Scientist: What about that aspartate on a strand of the target, beside a phenylalanine and a threonine?

Colleague: It offers charge and hydrogen bonding right next to a hydrophobic surface. The target is a blue (type 1) copper domain protein from Halomicrobium, and the binder is a nanobody. Every structure and outcome here is a computed prediction, with nothing measured.

Scientist: Here is the target sequence: MLGTGVLGGCLSDSRDRTIAVGPGHRTVFEPEAVTVPSGATITWVLKSDNHNVVPATVPAGSDWEGTPGRPSITYGSGYSYETTFTISGTYDYFCQPHVDAGMTGSVVVE

And the starting nanobody, numbered sequentially rather than by an antibody scheme: QVQLVESGGGSVQAGGSLRLSCAASGSVSSSMIMAWFRQAPGKGREGVAVIFNNPHYADAVKGRFTISQDNAKNTLYLQMNSLKPEDTAMYYCAAAHPGIYLYDWSNVDNYDYWGQGTQVTVSS

Co-folded model of the target and the binder:
């Protein structure tokens, strides 16, 4: 075994959530809405091409920027993006290429 | 270009209710962020409420005001209950340019489109 580490490579809290981005080439975040406690880590995993995570409205004091780069920058299948939310409130977001198709989501941080 | 036209303002006694409407026309996009602002005489324009899918409110109006939209996002509403004299102001509908990210939704500089306003007057 090379180096030291835990089996599986990471520790997760049972309150952490994973959001599928574009599963089955559908223009959706799945689940569309999640509620998590403060301090939870959310992971977005792209299941198809041409997606991003762009914040629309966020709680006061949040500096959450979504996926790296300008809203025109998109990512492909297999890309994974995560962040930890500490400020309580509702975070609305969308996929820029598909927002007119209704590709939006929310994270409620308690 | 987006045009915003407010309606529903008027005079009421304290404790009363009003419902404001904002009709949006032109190049309205589902990515736009819509908000209500207000300006009392001699004061700056301040944020009241904002919505994309979920609402946020200024502390002064929480529990009394409700922002909402129709499904096509052509009409923005503000239901104003338990009105106080301090709510007396010109109320403005605003929209942020598509793709603009708002860290501070109450910052007037983030909004590209504004209505002409509708007056709300609340008497004691």
């Amino acid at each position: 075994m090379l180096g030291t580490g835990v089996l599986g490579g990471c520790l997760s809290d049972s309150r952490d959530r994973t959001i599928a981005v574009g599963p089955g080439h559908r223009t959706v975040f799945e689940p569309e809405a999640v509620t998590v406690p403060s301090g939870a880590t959310i992971t977005w995993v792209l299941k198809s091409d041409n997606h991003n995570v762009v914040p629309a409205t966020v709680p006061a004091g949040s500096d959450w920027e979504g996926t790296p780069g300008r809203p025109s920058i998109t990512y492909g299948s297999g890309y994974s993006y995560e962040t930890t939310f500490t400020i309580s409130g509702t975070y609305d977001y969308f996929c820029q290429p598909h927002v007119d198709a209704g590709m939006t989501g929310s994270v409620v941080v308690e | 270009q987006v045009q915003l036209v407010e309606s529903g303002g008027g005079s009421v006694q304290a404790g009363g209710s009003l419902r404001l409407s904002c009709a949006a026309s032109g190049s309205v996009s589902s990515s736009m962020i819509m908000a209500w602002f207000r300006q009392a005489p001699g004061k700056g324009r301040e944020g009241v409420a904002v919505i994309f899918n979920n609402p946020h409110y200024a502390d002064a109006v929480k529990g009394r005001f409700t922002i909402s939209q129709d499904n096509a996002k052509n009409t923005l509403y503000l239901q104003m209950n338990s009105l106080k004299p301090e709510d007396t102001a010109m109320y403005y509908c605003a929209a942020a340019h598509p793709g603009i990210y708002l860290y501070d939704w109450s910052n007037v500089d983030n909004y590209d489109y504004w209505g002409q306003g509708t007056q709300v007057t609340v008497s004691s």

How do they meet?

Colleague: That aspartate is Asp92. The binder's CDR2 lies against it and the target's Thr90, Phe94 and Thr104. CDR1 reaches target Val99 and Asp100 in a helix, and CDR3 reaches target Pro55, Asp63 and Glu65. Each trial mutates the baseline, the best binder so far.

Scientist: Tell me whether Asn53 to Ala, in CDR2, affects binding.

Colleague: It seems to: predicted binding weakens sharply, and no reliable pose emerges. Asn53 hydrogen-bonds to target Thr104 and, through its backbone, to Asp92. Alanine has no polar side chain, which may leave the loop poorly anchored.

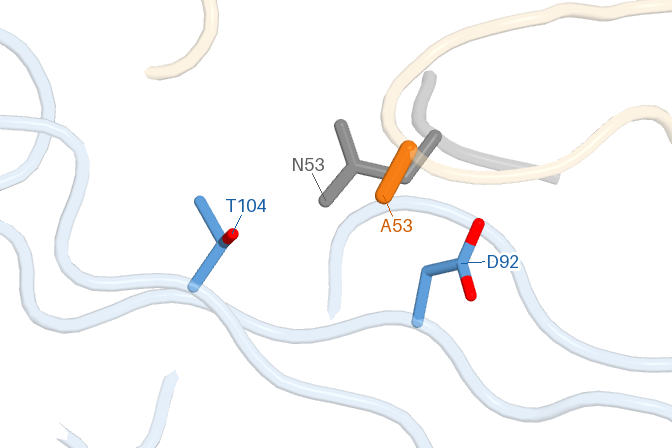
Asn53 to Ala near Asp92 and Thr104, with the old side chain gray, the new one orange and target residues blue. The close-ups each come from a single predicted structure, whose polar contacts are dashed; the discussion ignores those that don't recur across predictions.

Scientist: Assuming Phe52 to Arg were built, would it beat the baseline?

Colleague: Probably not; it's predicted to fall far short, without a settled pose. This CDR2 ring rests on target Ala56, Asp92, Phe94 and Thr104. A flexible, charged chain is probably a poor substitute for that broad packing, even with an aspartate nearby.

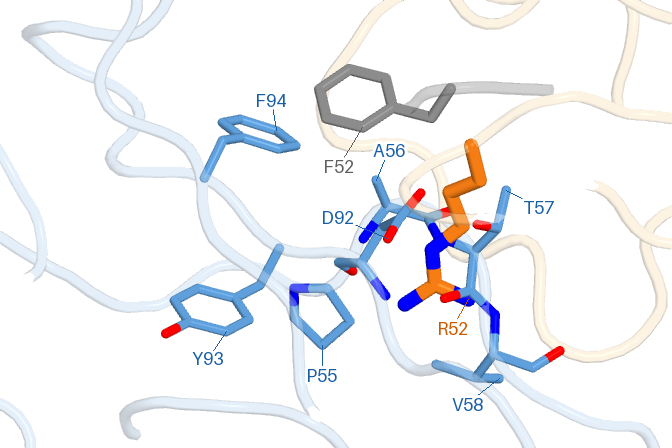
Phe52 to Arg, laid onto the earlier pose, near target Ala56, Asp92 and Phe94.

Scientist: Would ordering Val50 to Ile with Phe52 to Asp give me a better binder?

Colleague: No, a far worse one is predicted, with no dependable placement. Val50, also in CDR2, packs against target Thr57, and isoleucine adds bulk there. Aspartate removes the ring and puts negative charge near target Asp92. I suspect that more, but the mutations aren't separated.

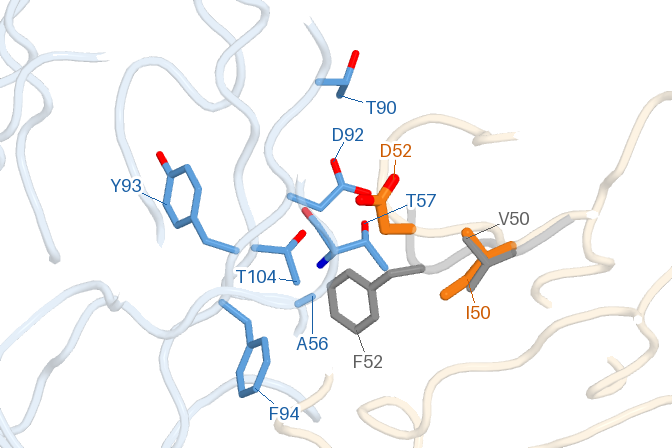
Val50 to Ile and Phe52 to Asp, laid onto the earlier pose, near target Thr57, Asp92 and Phe94.

Scientist: Would Ser29 to Gln with Asn54 to Tyr count as affinity-maturing?

Colleague: No, predicted affinity erodes badly and the pose becomes uncertain. Ser29 in CDR1 hydrogen-bonds to target Asp100. Asn54 in CDR2 sits against target Thr90 and bonds to Asp92 through both backbone and side chain. Either larger replacement could spoil a short-range fit.

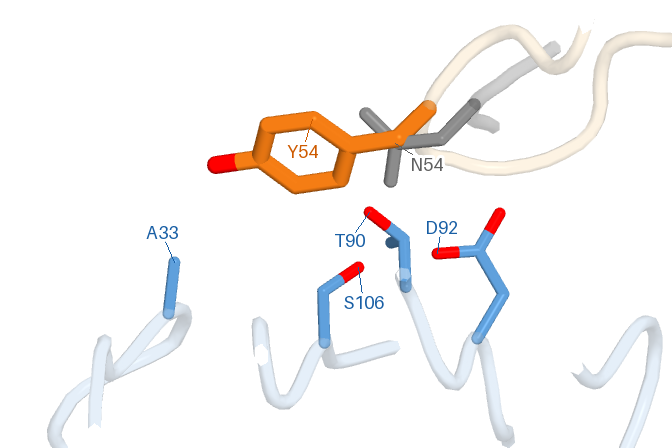
Asn54 to Tyr near target Thr90, Asp92 and Ser106.

Scientist: Would Ile33 to Phe with Leu102 to Tyr hurt how it sticks?

Colleague: Yes, it's predicted to hurt a lot, leaving no convincing pose. Ile33 in CDR1 packs against target Ala56 and Thr57, while Leu102 in CDR3 just grazes Ala56. Aromatic rings may crowd that surface, though either could be responsible.

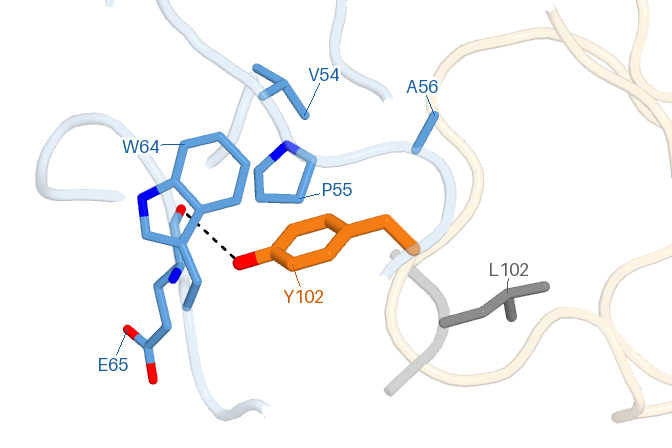
Leu102 to Tyr near target Pro55, Ala56 and Trp64.

Scientist: Does His56 to Arg with Tyr101 to Pro affect binding?

Colleague: It seems to: modelled binding is much weaker, with no trustworthy pose. His56 in CDR2 touches target Pro59 and Thr90 and bonds to the Thr90 backbone. Tyr101 in CDR3 leans on target Pro55. Arginine may overshoot its partner, and proline may distort its loop.

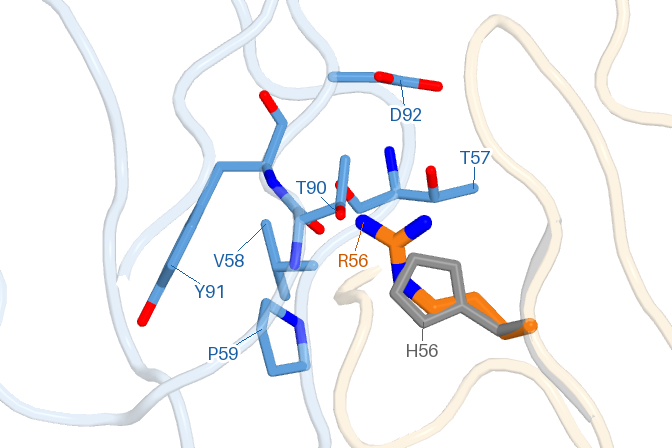
His56 to Arg, laid onto the earlier pose, near target Pro59 and Thr90.

Scientist: If Ser30 to Arg with Leu102 to Arg were built, would it beat the baseline?

Colleague: Most likely, yes; predicted binding improves, so both mutations enter the baseline. The contacts don't explain it. Ser30 in CDR1 bonds to target Asp100 and the Val99 backbone, whereas Arg30 only brushes Asp100. Arg102 has no stable partner, and binder His56 loses target Pro59. Added positive charge might suit this acidic site.

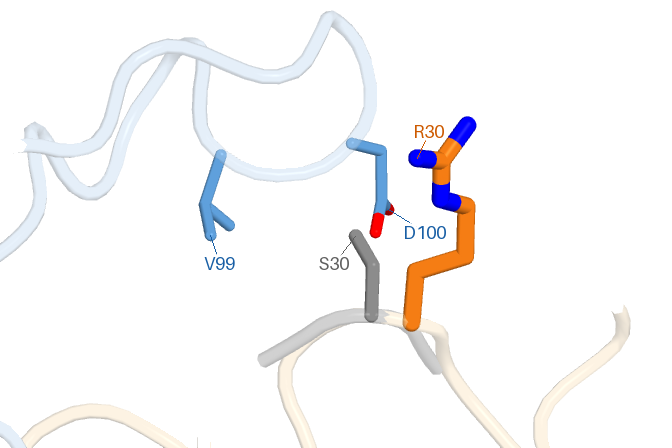
Ser30 to Arg near target Val99 and Asp100.

Scientist: Would ordering Asn54 to Ser with Tyr101 to Val get me a better binder?

Colleague: No, a worse one, by the prediction. Serine keeps the bonds to target Asp92 and adds one to Ser106, but loses the packing on Thr90 and Asp92. Binder Asn53 also gains contacts with Asp92 and Ser106. Neither Tyr101 in this baseline nor valine holds the target steadily. Lost packing may be the cost, or valine may alter CDR3.

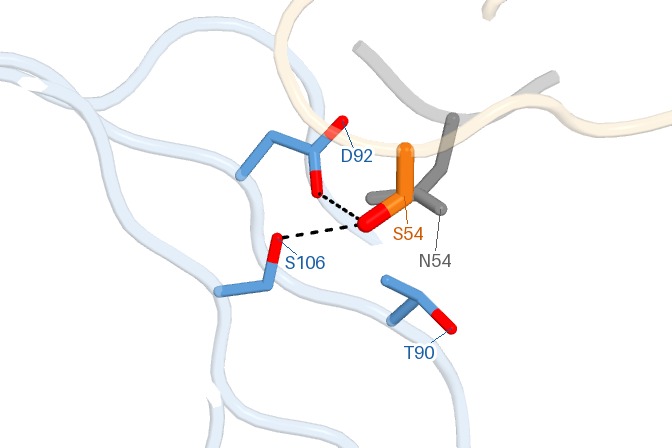
Asn54 to Ser near target Thr90, Asp92 and Ser106.

Scientist: Is Ser29 to Tyr with Ile100 to Leu affinity-maturing?

Colleague: No, it lowers predicted affinity. Tyrosine gives up Ser29's hydrogen bond to target Asp100 and finds no lasting replacement. In CDR3, Ile100 has no steady contact and leucine only skims target Pro55. Binder Ser31 picks up a bond to Asp100, apparently without compensating.

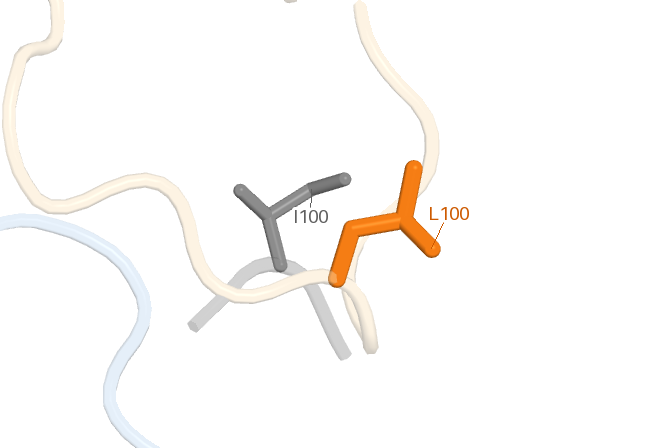
Ile100 to Leu, with no target residue close enough to draw.

Scientist: Would Arg30 to Asn hurt?

Colleague: No, likely no real effect on predicted binding, so Arg30 stays. Both side chains only graze target Asp100, and binder His56 regains target Pro59. That suggests the earlier gain doesn't require a positive charge at position 30.

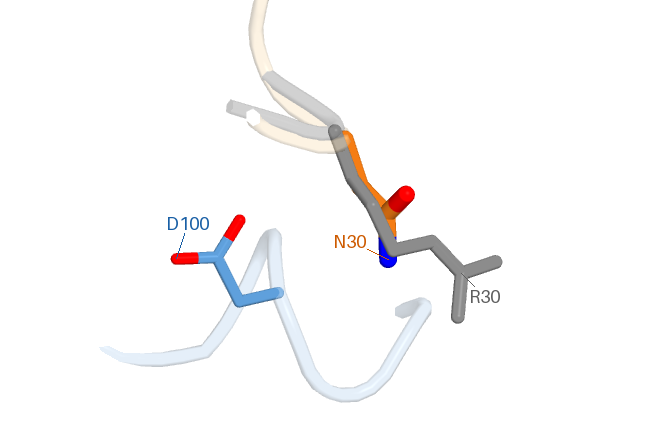
Arg30 to Asn near target Asp100.

Scientist: Tell me whether Pro98 to Val with Tyr103 to Arg, both in CDR3, affects binding.

Colleague: It seems to: predicted binding improves, and both join the baseline. Valine packs on target Phe94 as proline does. Tyr103 lies against target Asp63 and Glu65; arginine keeps the Asp63 packing, bonds to the Ser62 and Asp63 backbones, and forms a salt bridge with Glu65. That match to an acidic loop is the likelier cause, though valine may contribute.

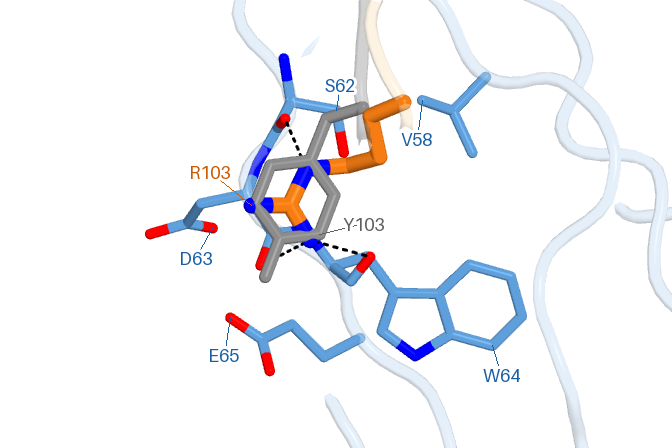
Tyr103 to Arg near target Ser62, Asp63 and Glu65.

Scientist: Would a variant with Ser31 to Leu and Phe52 to Gly beat the baseline?

Colleague: Probably not; it's expected to fall far short, and no clear pose forms. Ser31 in CDR1 lightly touches target Val99 and Asp100, where leucine adds greasy bulk. Glycine strips away the side chain covering target Ala56 and Phe94. This fits the other Phe52 replacements, although leucine could share the blame.

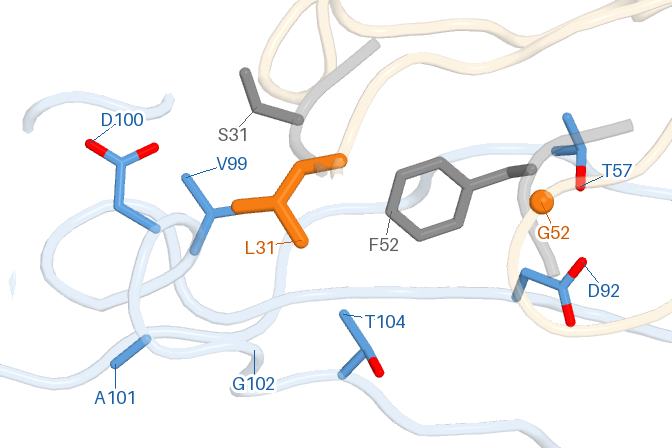
Phe52 to Gly and Ser31 to Leu near target Asp92, Val99, Asp100 and Thr104.

Scientist: Would ordering Asn54 to Arg give me something better?

Colleague: No, the prediction is far worse, with no reliable pose. Arginine might seem a natural partner for target Asp92, but asparagine already bonds to it while nestling against Thr90. The position probably needs a compact polar group more than a charge.

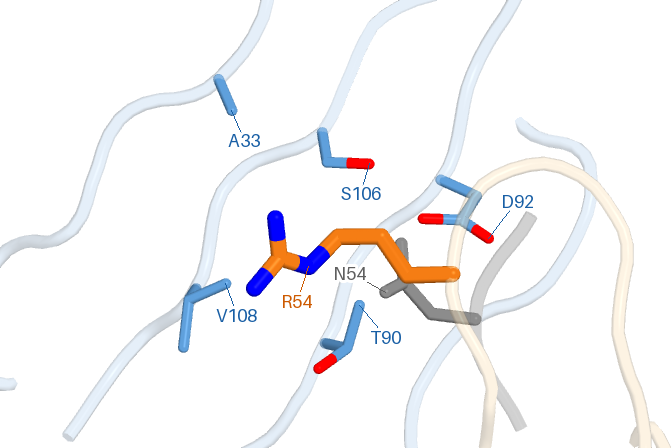
Asn54 to Arg near target Thr90, Asp92 and Ser106.

Scientist: Would you call Ile33 to Val with Arg103 to Glu affinity-maturing?

Colleague: No, computed affinity drops steeply. Valine retains the packing on target Ala56 and Thr57. Glutamate loses arginine's hold on the target loop, including the Glu65 salt bridge. Repulsion from Asp63 and Glu65 is the natural inference, though valine isn't tested alone.

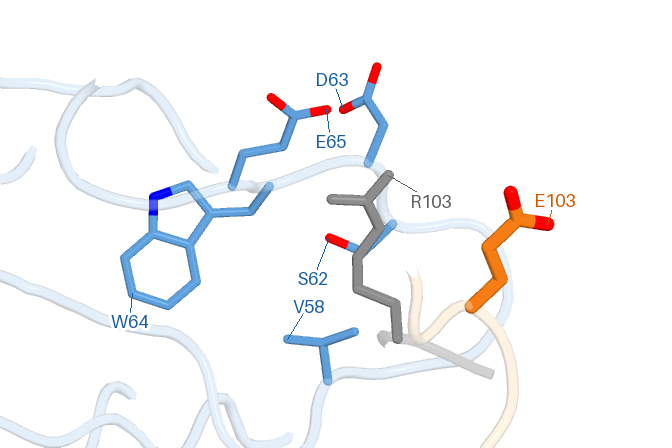
Arg103 to Glu near target Ser62, Asp63 and Glu65.

Scientist: Would Asn53 to Lys hurt how it sticks?

Colleague: No, it should help, actually; predicted binding improves and this becomes the baseline. Lysine preserves the bonds to target Asp92 and Thr104, lays its chain along those residues and Gly105, and reaches Glu32 for a salt bridge. Length and charge both seem useful. Elsewhere, binder Arg30, Ser31 and Val98 gain contacts with target Gly102, Asp100 and Val99, respectively.

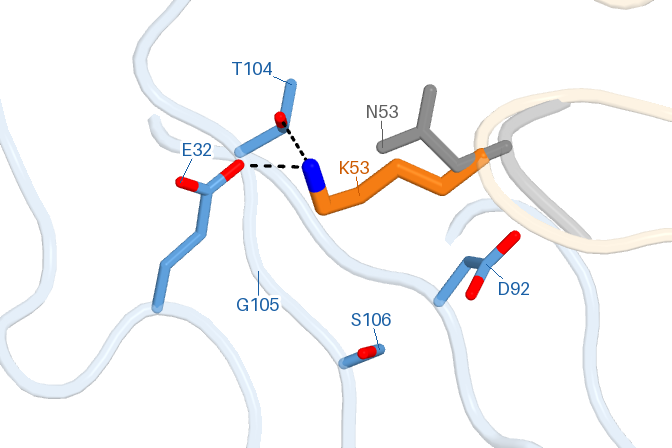
Asn53 to Lys near target Glu32, Asp92, Thr104 and Gly105.

Scientist: Does Lys53 to Ala with Asn54 to Ser change binding?

Colleague: It seems to: predicted binding weakens greatly. Both positions still bond to target Asp92, but alanine loses Glu32, Thr104 and Gly105, and serine loses its predecessor's packing. Farther off, binder Arg103 loses its salt bridge to target Glu65. Holding Asp92 is apparently not enough.

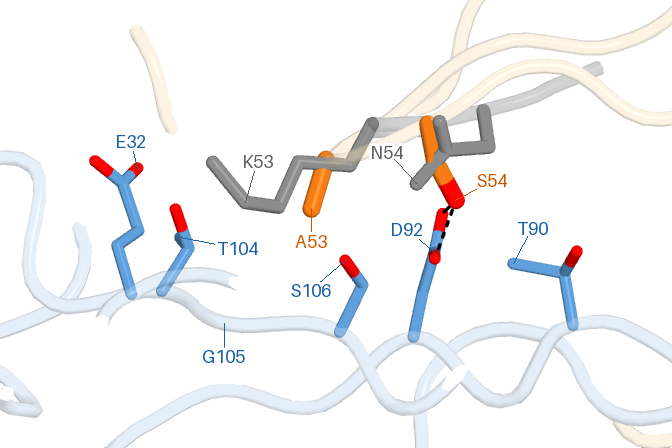
Lys53 to Ala and Asn54 to Ser near target Glu32, Thr90, Asp92 and Thr104.

Scientist: Assuming Lys53 to Ala with His56 to Gln were built, would it beat the baseline?

Colleague: Probably not; it's predicted to trail by a wide margin. Alanine again keeps only target Asp92. Glutamine holds target Thr90 and adds a bond to Thr57, but loses histidine's packing on Val58 and Pro59. New CDR3 contacts with target Thr57 and Ala60 don't appear to offset the losses.

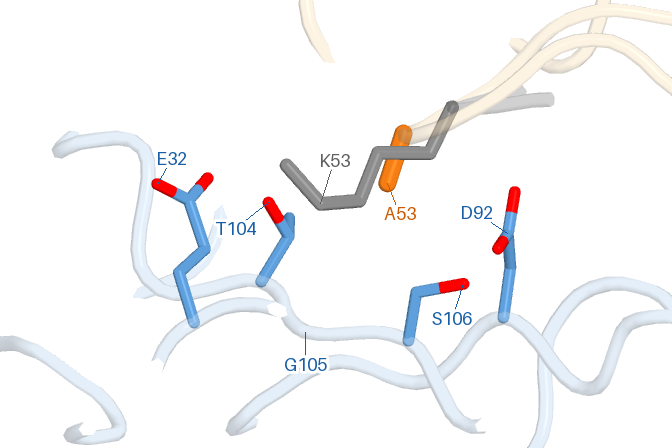
Lys53 to Ala near target Glu32, Asp92 and Thr104.

Scientist: Would ordering Lys53 to Ala with Arg102 to Leu give me a better binder?

Colleague: No, a much worse one is predicted, lacking a settled pose. Alanine removes the side chain reaching target Glu32, while leucine removes a charge that only brushes target Ala56. Every variant with Ala53 fares badly, so I suspect it most, without clearing leucine.

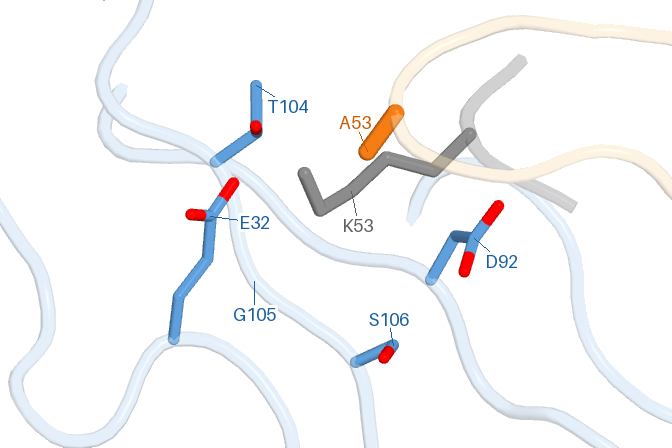
Lys53 to Ala near target Glu32, Thr104 and Gly105.

Scientist: Which design comes out best overall?

Colleague: The one carrying Ser30 to Arg, Asn53 to Lys, Pro98 to Val, Leu102 to Arg and Tyr103 to Arg. Its predicted binding is far better than the start's, with moderate confidence in the interface. Its sequence is: QVQLVESGGGSVQAGGSLRLSCAASGSVSRSMIMAWFRQAPGKGREGVAVIFKNPHYADAVKGRFTISQDNAKNTLYLQMNSLKPEDTAMYYCAAAHVGIYRRDWSNVDNYDYWGQGTQVTVSS

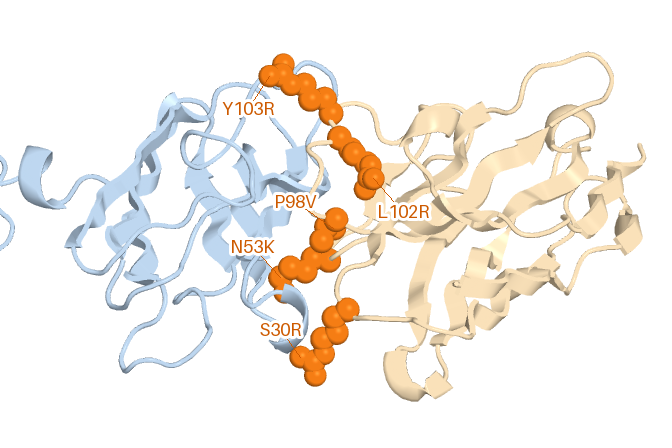
The final complex, with the target pale blue, the binder pale orange and side chains that differ from the start as orange spheres.

Scientist: So what does this target want from a binder?

Colleague: The predictions favor a close-fitting CDR2: an aromatic Phe52 over target Ala56 and Phe94, a long, positive Lys53 reaching target Glu32, and a compact, polar Asn54 on target Asp92. They also favor Arg103 facing the target's acidic loop at Asp63 and Glu65.

The binder's Ile33, Val50 and Val98 supply modest hydrophobic packing, and His56 holds target Thr90, though these are only varied alongside other mutations. Position 30 accepts arginine or asparagine about equally.

The predictions argue against losing the ring at 52, alanine at 53, bulk at 54 and, probably, negative charge at 103. Positive charge seems to pay where it can reach an acidic partner without displacing a side chain that already fits snugly.